Biochemist: The target is a PadR N-terminal domain-containing transcription regulator from Actinomycetes.

Target sequence: MHGRELRGLLHPFLLLLILERPGHGYDLIDRLRAMGMPDVEPGHVYRVLRGLERDRSVISVWETTGAGPARRCYELTAKGRHDLRSWTVRLAQLDQVIGACLRRAAGAFEGTRAGHPERYAAARH

Starting binder: MSEREREIFFRFLEAEDEFSEAFEAGDEEGLARAAERIDELEEAHPDVSDLGIEHEDVWDALEAEYRREKAQ

Predicted structure:
Amino acid sequence: MHGRELRGLLHPFLLLLILERPGHGYDLIDRLRAMGMPDVEPGHVYRVLRGLERDRSVISVWETTGAGPARRCYELTAKGRHDLRSWTVRLAQLDQVIGACLRRAAGAFEGTRAGHPERYAAARH
Amino acid sequence: MSEREREIFFRFLEAEDEFSEAFEAGDEEGLARAAERIDELEEAHPDVSDLGIEHEDVWDALEAEYRREKAQ
Repeated sequence: MHGRELRGLLHPFLLLLILERPGHGYDLIDRLRAMGMPDVEPGHVYRVLRGLERDRSVISVWETTGAGPARRCYELTAKGRHDLRSWTVRLAQLDQVIGACLRRAAGAFEGTRAGHPERYAAARH
Repeated sequence: MSEREREIFFRFLEAEDEFSEAFEAGDEEGLARAAERIDELEEAHPDVSDLGIEHEDVWDALEAEYRREKAQ
């Protein structure tokens, strides 16, 4: 999965992760990678988080740990919750389009198998 | 895009690379330094930072140019 294909989804994904549990940059980057974005660049994520705060979609506070330098912990604002809700509508529409595409492709491949000997069943693009 | 704006974008990208390198190395002090640099760039150049957010195609083109120059 190329990072460019998912670049436009980084905003809603970060808002969602912060909604589920406030966290600092390390935590959020690890959670993004675990949810299916293994190629996300940490520095890019940090810049996006700062942009979300500039847009007032999140706020951050500095938190000190006993063992290291202070880190920003991010929380959603009321605006951020509203933005995420708007995003979920758009994501649901995208999911429906993707699902329809996959179902149509599966039907086409099934028709090929049912009517003709399969020659390229494993080929994927 | 002016030469000034291009140079400032490159400084943002450089600081992001430093952040990513420190992250992968587990270098907490390096992360803090890179974060401060990004924060300072945003504070000094909000116009350039906003431009990159509003125009991802411009940002993508400049990142590709930056990567080519660093590869030399």

Structural biologist: All structures and changes in binding here are computed predictions, not laboratory measurements.

Biochemist: The first trial makes E28S and D50E in the binder. What happens?

Structural biologist: E28 touches target P69 and forms a salt bridge with R71, while D50 pairs with target R54. The variant ranks worse. It has no reliable pose, but serine's inability to form a salt bridge may contribute.

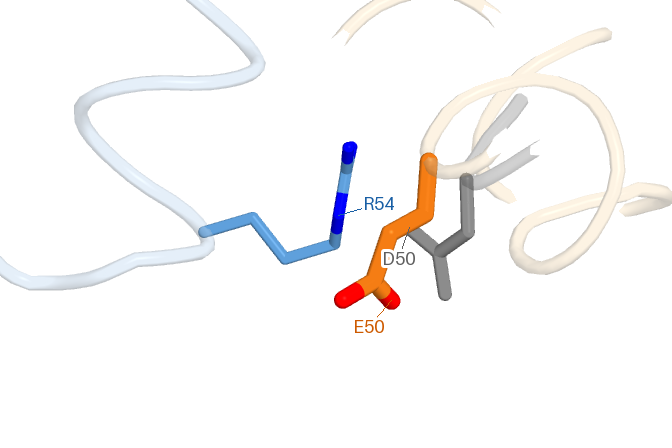
D50E beside target R54, with the old side chain gray, the new one orange and the target blue. The close-ups each come from a single predicted structure, whose polar contacts are dashed; some don't hold up in repeat predictions, and the text doesn't count them.

Biochemist: What about F12W with A35Y?

Structural biologist: F12 grazes target R47, and A35 rests against target Y46. This ranks far worse, with no dependable placement. Either larger ring might crowd the interface.

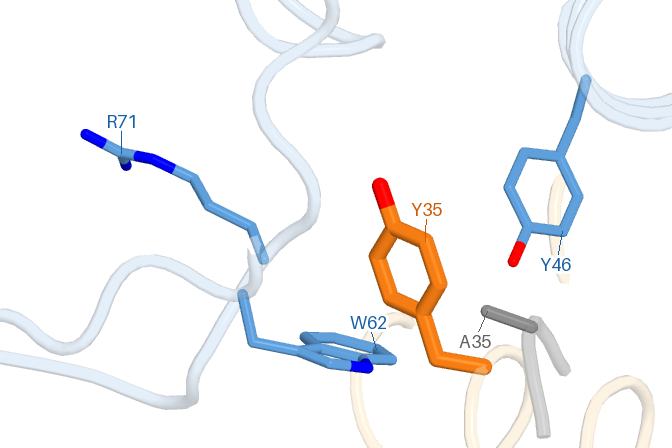
A35Y with target Y46, W62 and R71.

Biochemist: And F19V with F23S, on the first helix?

Structural biologist: F19 lies against target P42, G43 and Y46, and F23 against target Y26, I29 and P42. The pair ranks far worse. The pose is uncertain; lost hydrophobic contact is plausible, but neither substitution can be singled out.

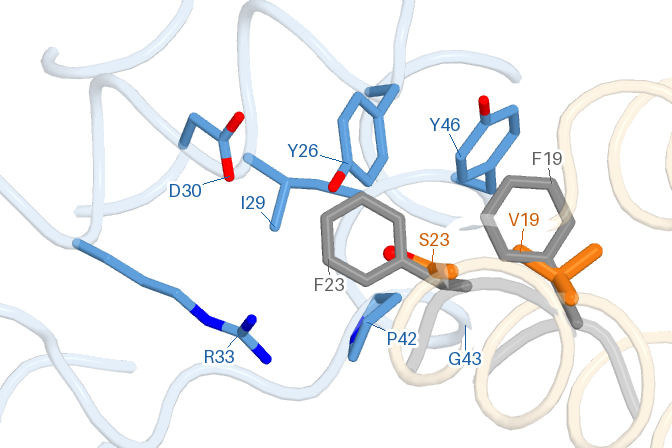
F19V and F23S with target Y26, I29, P42 and Y46.

Biochemist: How does F23L fare alone?

Structural biologist: Replacing that ring over target Y26, I29 and P42 ranks far worse. No trustworthy pose emerges. Leucine is still hydrophobic, so the patch probably needs phenylalanine's size or flat shape.

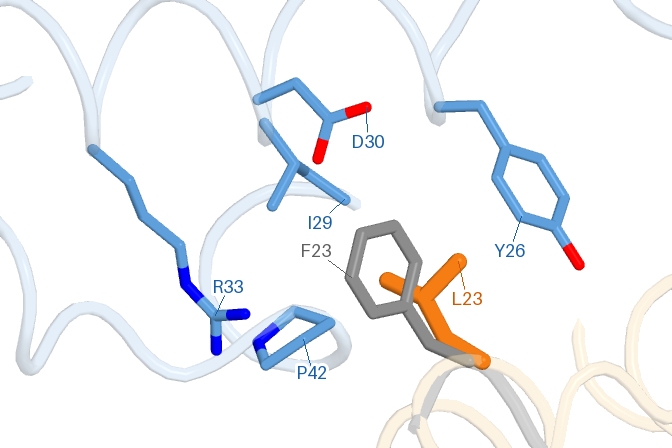
F23L laid onto the earlier pose, with target Y26, I29 and P42.

Biochemist: What does E42K do?

Structural biologist: Binder E42 forms a salt bridge with target R54. Reversing its charge ranks far worse. The new contacts are unclear, but the target's arginines would be expected to repel lysine.

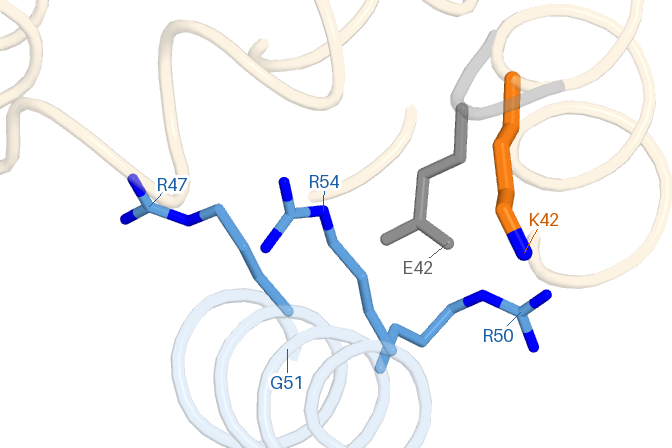
E42K with target R47, R50 and R54.

Biochemist: And E16S with A35Y?

Structural biologist: E16 touches target G43 and pairs with R47; A35 meets target Y46. The result ranks far worse and cannot be placed reliably. Lost charge pairing, added bulk or both could be responsible.

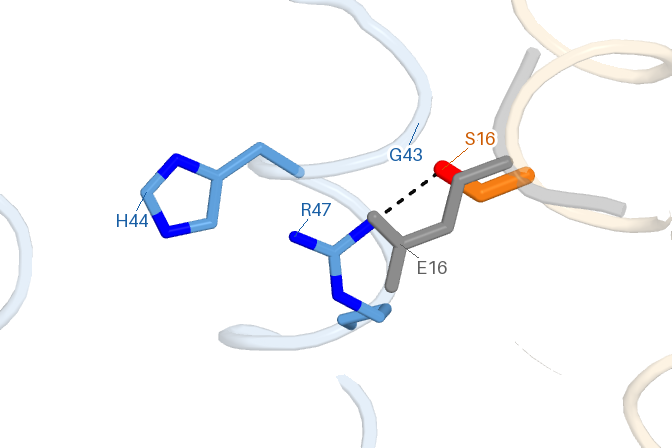
E16S with target G43, H44 and R47.

Biochemist: What about S20W with A35Y?

Structural biologist: S20 touches target P42 and hydrogen-bonds to the G43 backbone, while A35 sits on target Y46. This too ranks far worse, leaving the start as the running best. The pose is unresolved, though both small residues may occupy spaces too tight for rings.

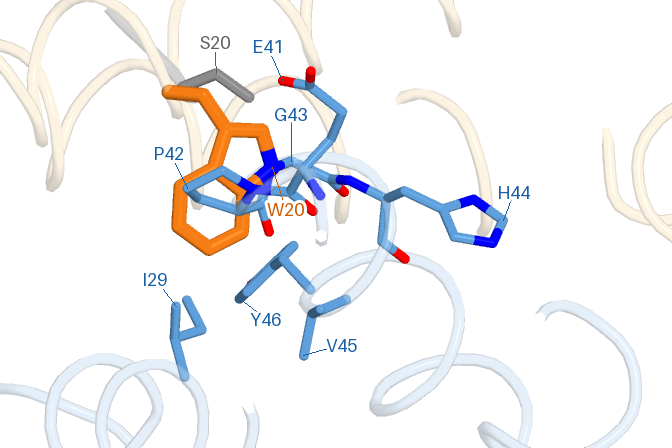
S20W laid onto the earlier pose, with target P42 and G43.

Biochemist: How about L51K and I53L, on the third helix?

Structural biologist: Binder L51 has no persistent target contact, and I53 only brushes target R47 and G51. The pair ranks better and becomes the running best. L53 now packs against target R47, while K51 makes no steady contact. Leucine may fit more snugly, although the trial doesn't separate the two.

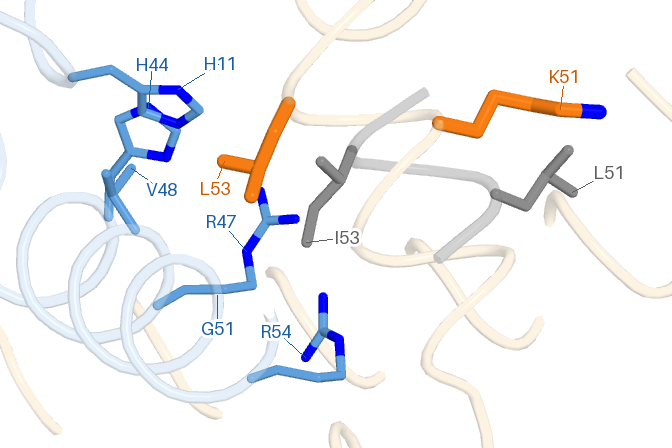
I53L and L51K with target R47, G51 and R54.

Biochemist: From there, what do A35L and G52D do?

Structural biologist: A35 contacts target Y46, and G52 skims target R47. Together the substitutions rank far worse. L35 still meets Y46 and D52 gains a salt bridge to target R54, but binder D39 loses its hydrogen bond to Y46. Leucine may crowd the tyrosine, or the binder may need glycine's flexibility.

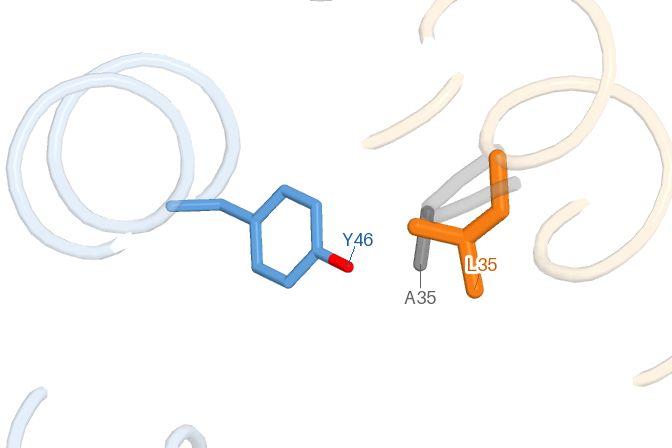
A35L with target Y46.

Biochemist: And F19V on its own?

Structural biologist: F19 covers target P42, G43 and Y46. Valine ranks better and is carried forward. It keeps those partners, while binder F12, E16 and I38 gain contacts with target R50. Binder I38 and D39 let go of target Y46, and D39 also loses R50. The smaller side chain may let the helices resettle. That points toward F23S in the earlier pairing, though the background differed.

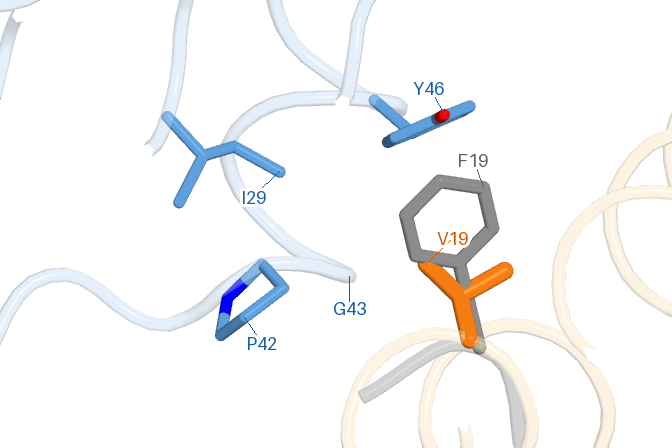
F19V with target P42, G43 and Y46.

Biochemist: What happens with F9Y and L62A?

Structural biologist: Neither original residue touches the target consistently. The variant ranks better, making it the running best. The replacements also lack steady contacts, although binder L53 now reaches target R50. An indirect shift in helix packing is possible, but the contacts don't establish a cause.

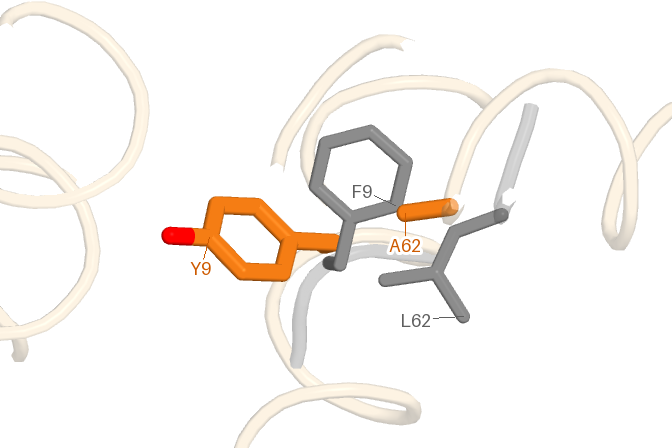
F9Y and L62A, with no target residue near enough to draw.

Biochemist: What about F23S with E63D?

Structural biologist: F23 covers target Y26, I29 and P42. E63 pairs with target R7 and R47, close to the target's like-charged E41. This ranks worse. Of those target partners, S23 keeps only P42 and D63 only R47, suggesting that both replacements lack reach.

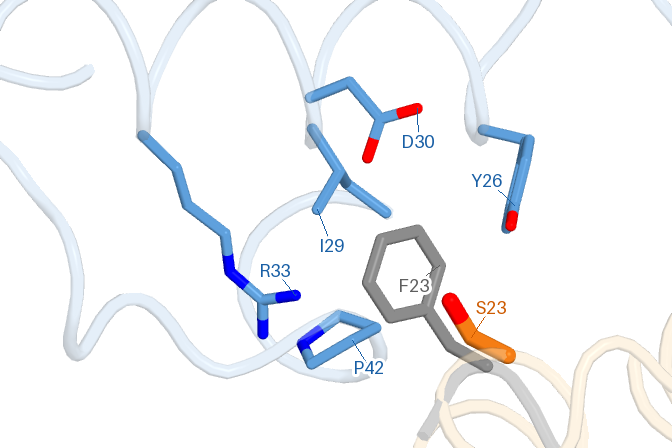
F23S with target Y26, I29 and P42.

Biochemist: And V19Q with E28L?

Structural biologist: V19 sits on target P42, G43 and Y46, and E28 pairs with target R71. The combination ranks far worse. The binder adopts a different pose, with Q19 on target H11 and L28 on target G8, L9 and W87. Adding polarity to a packed site and removing a salt bridge may both disfavor the previous arrangement.

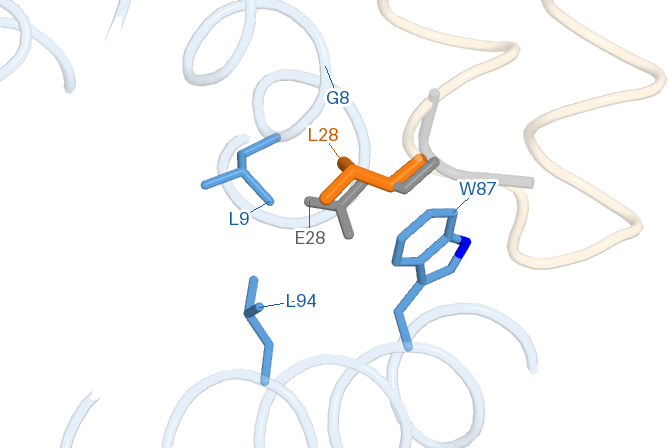
E28L with target G8, L9 and W87, the old binder laid onto the new pose.

Biochemist: How does L31M do?

Structural biologist: In the running best, L31 touches target Y46. Methionine ranks about the same, so leucine stays. M31 reaches target Y26 as well as Y46, but its greater flexibility may offset the added contact.

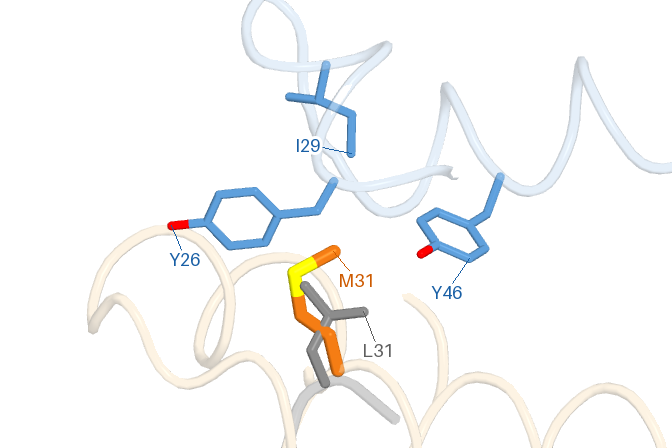
L31M with target Y26, I29 and Y46.

Biochemist: What about D50N with L53I?

Structural biologist: Binder D50 forms a salt bridge with target R54, and L53 lies across target R50, G51 and R54. This variant ranks far worse. I53 keeps those partners and binder F23 gains target D30 and R33, but N50 hardly reaches R54. The missing charge is a likely cause, though isoleucine's branching may also matter.

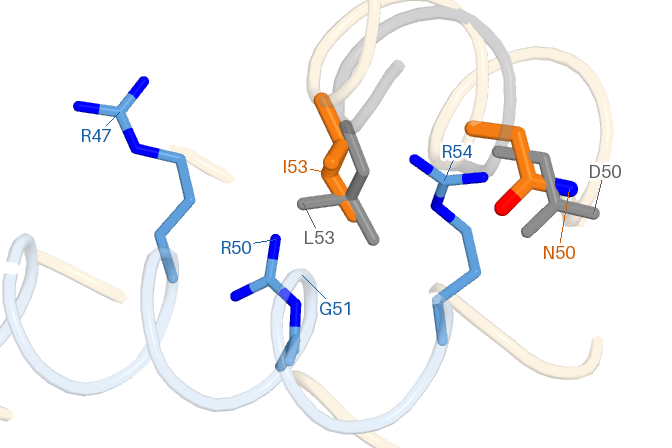
D50N and L53I with target R50, G51 and R54.

Biochemist: And E16D with L31I?

Structural biologist: E16 touches target G43 and bridges R47 and R50; L31 meets target Y46. These rank far worse. D16 keeps G43 and R50 but loses R47, while I31 adds target Y26. Binder F12 and L53 lose target R50, and target R47 trades binder E63 for L53 and the G52 backbone. Aspartate may be too short to hold both arginines, but its effect isn't isolated.

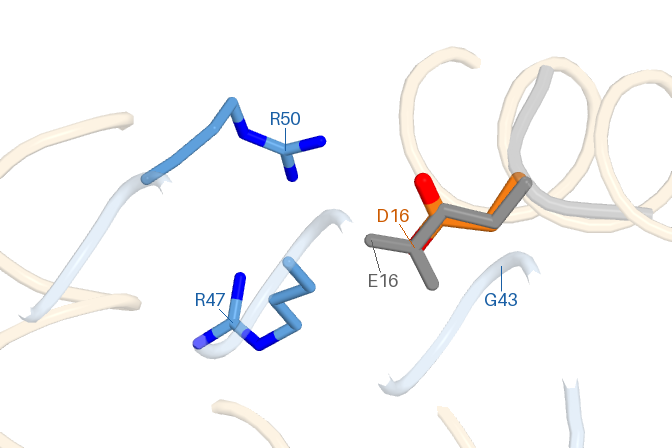
E16D with target G43, R47 and R50.

Biochemist: What do E16N and W59E do?

Structural biologist: E16 pairs with target R47 and R50, and W59 leans on that same R47. The design ranks far worse, without a credible pose. Removing both a countercharge and an aromatic surface probably leaves R47 poorly supported.

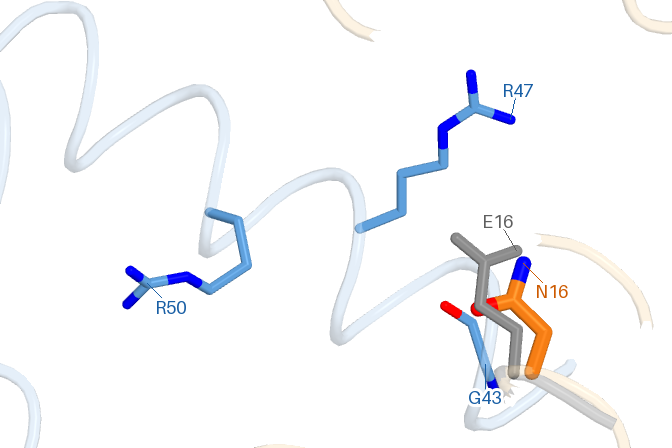
E16N with target G43, R47 and R50.

Biochemist: Which design is best overall?

Structural biologist: The one carrying F9Y, F19V, L51K, I53L and L62A. It ranks far better than the start, and its interface is confidently predicted.

Final binder: MSEREREIYFRFLEAEDEVSEAFEAGDEEGLARAAERIDELEEAHPDVSDKGLEHEDVWDAAEAEYRREKAQ

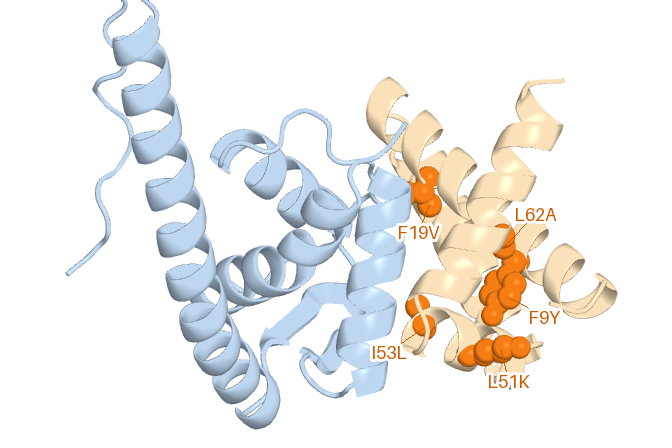
The final complex, with the target pale blue, the binder pale orange and side chains changed from the start as orange spheres.

Biochemist: So what does this target want from a binder?

Structural biologist: The predictions favor close packing on the target's Y26, I29, P42, G43 and Y46. On the binder, that means phenylalanine at 23, a compact valine at 19, and leucine or methionine at 31. Positions 20 and 35 probably need to stay small, although their bulky replacements always come with another substitution.

They also favor acidic side chains facing the target's arginines: binder E16 with R47 and R50, E42 with R50, D50 with R54, E28 with R71, and E63 with R7 and R47. Binder F12, L53 and W59 add hydrophobic surface against target R47, R50 and R54.

They disfavor removing the ring at binder position 23 or putting lysine at 42. Paired substitutions also argue, less directly, against neutralizing those acids or changing their length. An added contact alone does not guarantee better predicted binding.